User: The target is large ribosomal subunit protein uL13 from Mycobacterium tuberculosis.

Target sequence: MPTYAPKAGDTTRSWYVIDATDVVLGRLAVAAANLLRGKHKPTFAPNVDGGDFVIVINADKVAISGDKLQHKMVYRHSGYPGGLHKRTIGELMQRHPDRVVEKAILGMLPKNRLSRQIQRKLRVYAGPEHPHSAQQPVPYELKQVAQ

Starting minibinder: GLEELMKKAEKFIKEGDIFGLAELFAERLKKDFSDEGIEYFVDELAKYANYMSEDDVYDMMALIAISSNNLDFEKLEEFNKLLLKKIKERKERQ

Computed backbone of the complex, before any changes:
């Protein structure tokens, strides 16, 4: 059998796990998208998928800025036809918070030929458990960046 | 036109309704997401810096991204970065 040499440019990918508990949705989405794209790496290039795998857990406990907005959504029932988009996201958060978090992250990714490959590296879970322990994912803590 | 949009935006901002604000801008930015449009909306929104936290801006952008799948990601990222910068500058000028 011929010996197969590794191809030049093979990418080493890490696995990260982000606990969404009490993390603001928008900050989570930006951080996760950057990890998926590989923007945290000095070798980042926009035409190469050098990014990492990202696991999000506890998506059901993600924060959306303004606690009163969440309470306002609970009090508001089907009497507000002009608020369709607002109510749909609020309803989706109650039923499928993992989908809301997923859509926020995917919306912060470029729409190019690599996007489907990048999107497949994202795993979002509503609860605290995930099936990827064999990958030895590293906890990722979101730190406040000076603005 | 743009003045009417900013009147609606002001109402959402003062009510703390980031969902309404995101919906308003998702629809408008889809139609007019030029460099000039970004600069205009950043400058107008920055006038309300005392009503918005950085977290509000991040969540508005995420909600825009959820609400409109066809927005130019790079333009949205630039809008977010400029708005955060302008809000921080306004708050520091006390």
């Amino acid at each position: 059998m011929p010996t197969y040499a590794p191809k030049a440019g093979d990418t080493t990918r890490s696995w990260y796990v982000i606990d969404a508990t009490d993390v603001v949705l928008g900050r989570l989405a930006v951080a996760a998208a950057n990890l998926l794209r590989g923007k945290h790496k000095p070798t980042f290039a926009p035409n190469v998928d050098g990014g990492d795998f990202v696991i999000v857990i506890n998506a059901d406990k993600v924060a959306i800025s303004g606690d009163k907005l969440q309470h306002k959504m609970v009090y508001r029932h089907s009497g507000y036809p002009g608020g369709l988009h607002k109510r749909t996201i609020g309803e989706l958060m109650q039923r499928h918070p993992d989908r809301v978090v997923e859509k926020a992250i995917l919306g912060m990714l470029p729409k190019n030929r690599l996007s489907r490959q990048i999107q497949r590296k994202l795993r979002v879970y509503a609860g605290p458990e995930h099936p990827h322990s064999a990958q030895q994912p590293v906890p990722y803590e979101l730190k406040q960046v000076a603005q | 036109g743009l003045e009417e949009l900013m009147k609606k935006a002001e109402k959402f901002i003062k009510e703390g309704d980031i969902f309404g604000l995101a919906e308003l801008f998702a629809e408008r930015l889809k139609k007019d997401f030029s460099d000039e449009g970004i600069e205009y909306f950043v400058d107008e929104l920055a006038k309300y810096a005392n009503y918005m936290s950085e977290d509000d801006v991040y969540d508005m952008m995420a909600l825009i991204a959820i609400s409109s799948n066809n927005l130019d990601f790079e333009k949205l990222e630039e809008f977010n970065k400029l708005l955060l910068k302008k809000i921080k500058e306004r708050k520091e000028r006390q």

All structures and binding effects here are computed, not measured.

The first step is D to Y at binder position 17, a loop residue salt-bridged to target K86. Would this likely compromise the binder's hold?

Expert: Unlikely; the predicted hold stays about the same. Y17 rests against target K72 and R76 and hydrogen-bonds to the latter, perhaps offsetting the lost bridge. The starting design remains the running best.

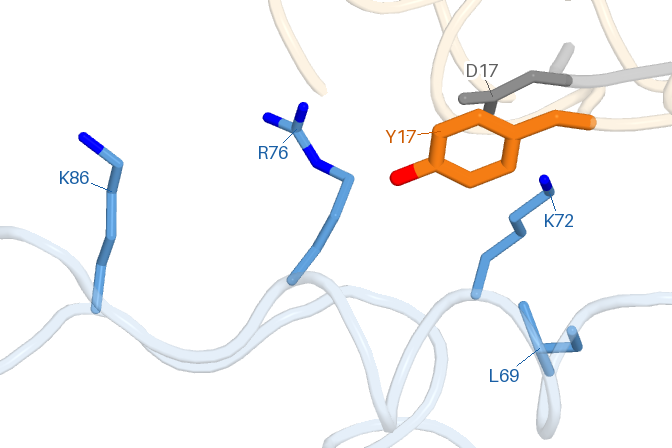
D to Y at position 17, with the old side chain gray, the new one orange, and target L69, K72, R76 and K86 blue. Dashes in these pictures mark polar contacts in a single prediction; the text goes by what most predictions agree on, which may be fewer bonds.

User: Binder K88, in helix 5, grazes target Q147. Is K to Q at position 88 predicted to be neutral?

Expert: Yes, neutral in the model, so it is not kept. Q88 has no lasting target contact, suggesting this position contributes little.

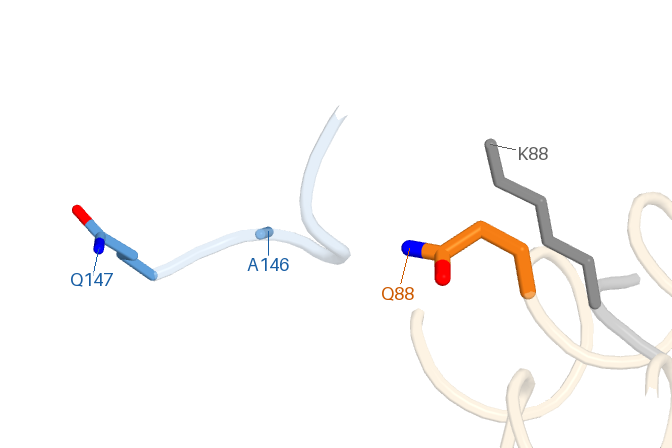
K to Q at position 88, with target A146 and Q147.

User: Binder I87, also in helix 5, makes no consistent target contact. Does I to V at position 87 give a stronger or weaker predicted binder?

Expert: Neither; it is modelled about on par with the running best, and I87 stays. Valine also sits clear of the target, which probably explains the tie.

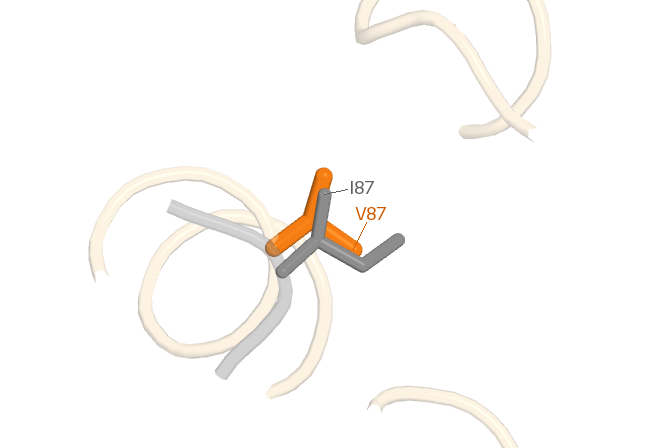
I to V at position 87, with no target residue near enough to draw.

User: Binder L63, in helix 4, only brushes target I89. How does L to F at position 63 alter recognition?

Expert: Predicted recognition improves slightly, and the substitution is carried forward. F63 nestles against target I64 and I89, so the larger ring plausibly fills this hydrophobic patch better. Elsewhere, binder E77 gains a salt bridge to target R37, while binder F19 and D59 lose their packing against target I64.

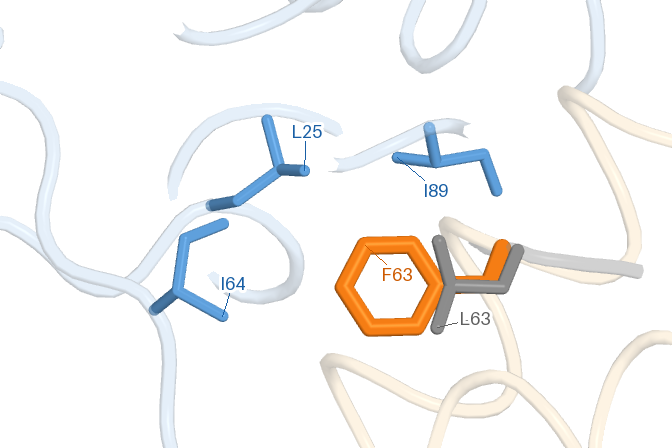
L to F at position 63, with target L25, I64 and I89.

User: Binder N80, in helix 5, has no stable target contact. If N to H at position 80 were the only difference from the running best, would predicted binding remain the same?

Expert: No, it is expected to increase, and H80 joins the running best. Histidine just reaches target V30, a contact too slight to explain the gain.

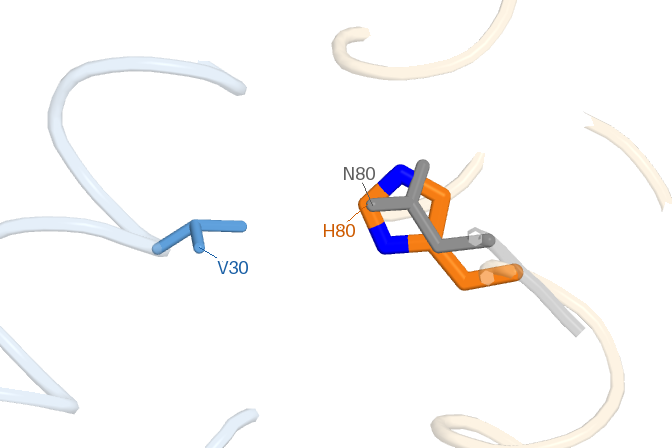
N to H at position 80, with target V30.

User: Binder I66, in helix 4, lies against target K103 and A104. Would I to L at position 66 likely loosen the hold?

Expert: Unlikely; the computed hold is much the same, so I66 stays. Leucine keeps both contacts and adds target V100, apparently an equivalent hydrophobic fit.

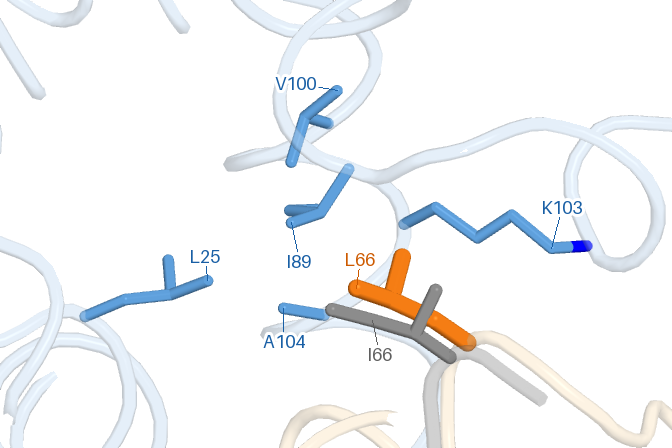
I to L at position 66, with target V100, K103 and A104.

User: Binder Y58, in helix 4, covers target G26, R27 and V30. Is Y to F at position 58 neutral for predicted binding?

Expert: No, it is predicted to be detrimental, and Y58 is retained. Phenylalanine covers the same residues, although binder F73 loses touch with target M108. The tyrosine hydroxyl may suit the polar surroundings of target R27, but no specific bond accounts for the difference.

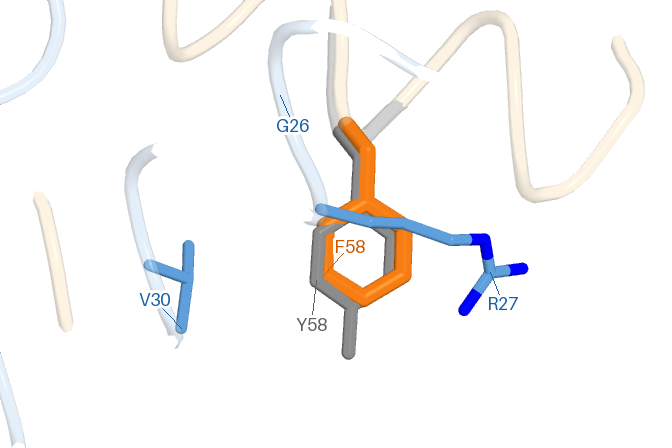
Y to F at position 58, with target G26, R27 and V30.

User: Returning to binder I66, against target K103 and A104, is I to V at position 66 modelled as stronger or weaker?

Expert: Neither; predicted binding is about level, and the running best stands. V66 keeps both contacts and adds a backbone hydrogen bond to target K103. The site seems to accept aliphatic side chains of differing shape.

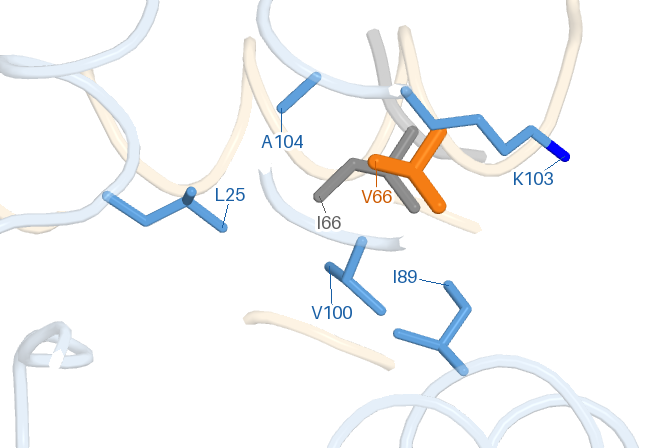
I to V at position 66, with target V100, K103 and A104.

User: Binder F73, in helix 5, sits against target R37, M108, L109 and P110. How does F to K at position 73 alter recognition?

Expert: Predicted recognition worsens greatly, so F73 stays. Lysine still meets target M108, L109 and P110 and hydrogen-bonds to the M108 backbone, but puts a positive charge beside target R37. Repulsion and the loss of the ring's broad surface probably both contribute.

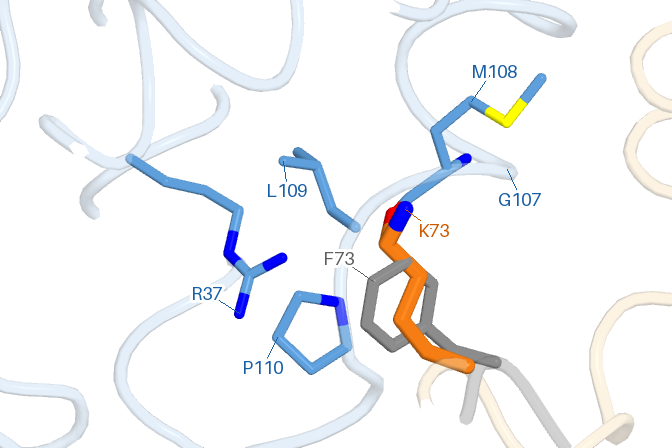
F to K at position 73, with target R37, M108, L109 and P110.

User: Binder F19, in helix 2, leans on target I89. With only F to I at position 19, would predicted binding remain the same?

Expert: Yes, roughly the same in the model, and the substitution is set aside. I19 contacts target K86 as well as I89, suggesting that a ring is dispensable here.

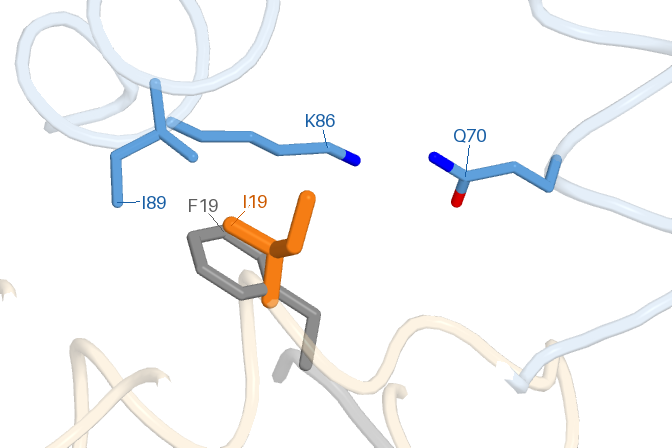
F to I at position 19, with target Q70, K86 and I89.

User: Would F to E at position 19, replacing that same ring beside target I89, likely compromise the hold?

Expert: Unlikely; the predicted hold hardly changes, and F19 remains. Glutamate lies along target T88 and I89 and hydrogen-bonds to the I89 backbone, which may compensate for the lost hydrophobic surface.

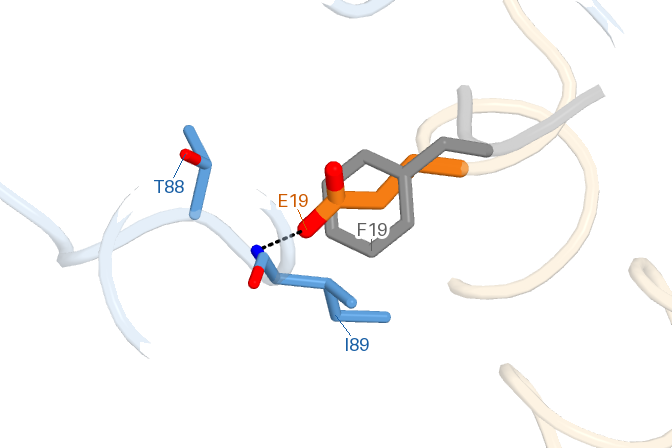
F to E at position 19, with target T88 and I89.

User: Binder H80 lightly touches target V30. Is H to L at position 80 expected to be neutral?

Expert: No, it harms predicted binding, so H80 is kept. Leucine touches V30 just as lightly, while binder D59 loses a hydrogen bond to target S65, and binder F63 and F73 part from target I89 and M108, respectively. Histidine's advantage over both asparagine and leucine may be indirect.

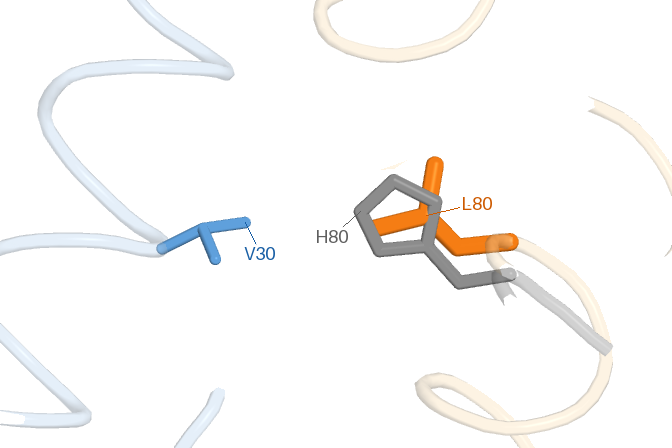
H to L at position 80, with target V30.

User: Binder N69, in a loop, skims target K103 and K111. Is N to P at position 69 predicted to bind more strongly or more weakly?

Expert: More strongly, by prediction, and this becomes the running best. P69 merely brushes target K111, so direct contacts do not explain it. Proline may stiffen the loop between helices 4 and 5. Binder K81 also no longer sits near the like charge of target K39, though that happens in variants without any gain too.

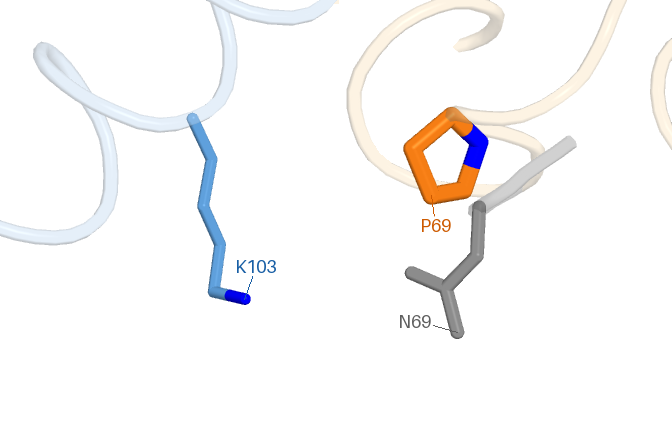
N to P at position 69, with target K103.

User: How does F to L at position 73, where the ring meets target R37, M108, L109 and P110, affect recognition?

Expert: Predicted recognition is far worse, and F73 is retained. The variant cannot be placed reliably on the target, so its contacts are uncertain. Hydrophobic character alone seems insufficient here.

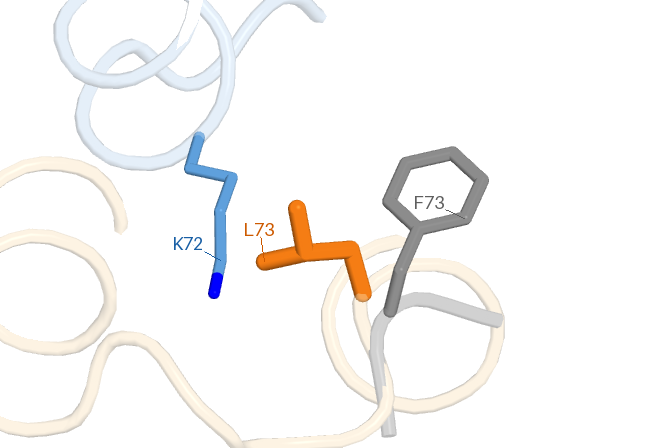
F to L at position 73, with the old binder overlaid on the new pose and target K72 drawn.

User: Binder E54, in helix 4, forms a salt bridge with target R27. If E to V at position 54 were the only change, would predicted binding stay the same?

Expert: Yes, it is computed to stay about level, and E54 remains. Valine hardly reaches R27. The bridge may be expendable because binder D55 also pairs with that arginine.

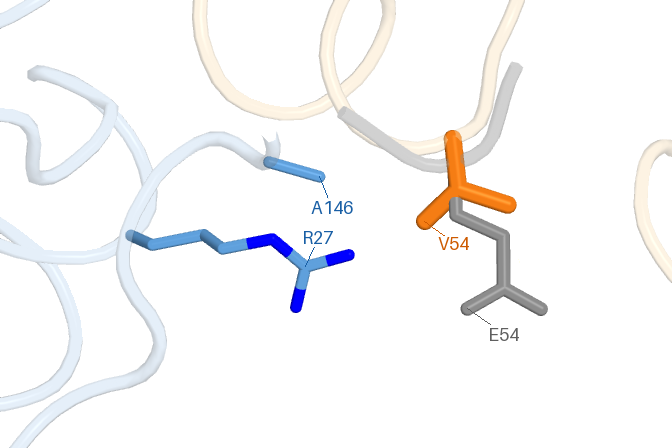
E to V at position 54, with target R27 and A146.

User: Binder D56, in helix 4, hydrogen-bonds to target S65. Would D to T at position 56 likely weaken the hold?

Expert: Unlikely; the modelled hold is similar, and D56 stays. Threonine only grazes target S65 and G66. The binder shifts, bringing its D17 and F19 against target V74, which may make up for the missing bond.

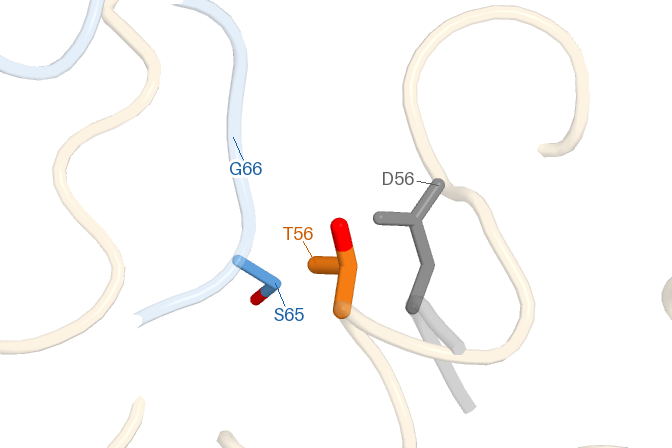
D to T at position 56, with target S65 and G66.

User: Is F to Y at position 73, adding a hydroxyl to the ring against target R37, M108, L109 and P110, neutral for predicted binding?

Expert: No, the prediction is unfavorable, so F73 stays. Tyrosine keeps the same partners, leaving the cause unclear, though its hydroxyl may be costly to accommodate in a largely nonpolar site.

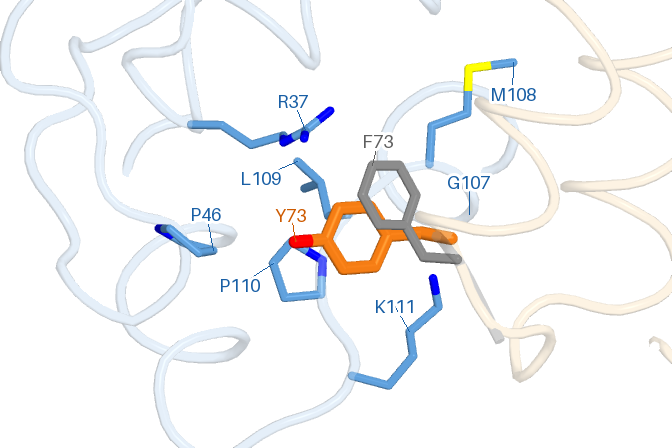
F to Y at position 73, with target R37, M108, L109 and P110.

User: Which design is best overall, and what does this target want from a binder?

Expert: The best design is: GLEELMKKAEKFIKEGDIFGLAELFAERLKKDFSDEGIEYFVDELAKYANYMSEDDVYDMMAFIAISSPNLDFEKLEEFHKLLLKKIKERKERQ

It combines L to F at position 63, N to H at position 80 and N to P at position 69. It is predicted to bind far better than the start, with a confidently modelled interface.

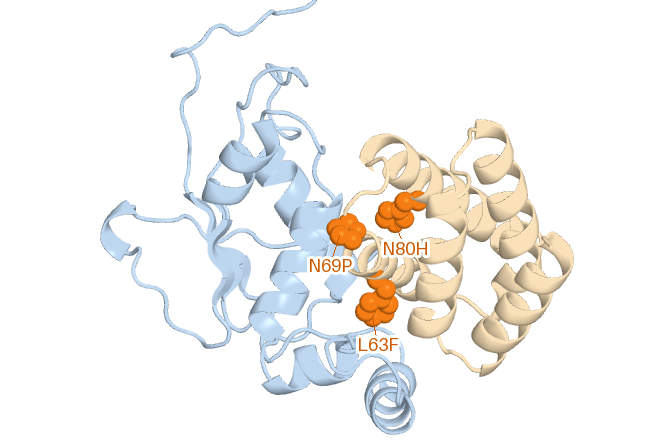
The whole final complex, with the target pale blue, the binder pale orange and the substituted side chains as orange spheres.

The predictions favor an interface built on binder helix 4. Tyrosine at 58 covers target G26, R27 and V30, while nonpolar F63 and I66 span target L25, I64, I89 and A104, with aromatic bulk slightly preferred at 63. Binder D55 pairs with target R27, and binder D59 hydrogen-bonds to target G26 and S65, though neither aspartate is tested by substitution.

Beyond that helix, the clearest preference is phenylalanine at 73, against target R37 and M108 to P110. Proline at 69 and histidine at 80 are favored despite scant contact. Binder positions 17, 19, 54, 56, 66, 87 and 88 tolerate the substitutions tried.

The predictions argue against removing the hydroxyl at 58, placing leucine at 80 and, above all, replacing F73: tyrosine is worse there, and leucine or a positively charged lysine far worse.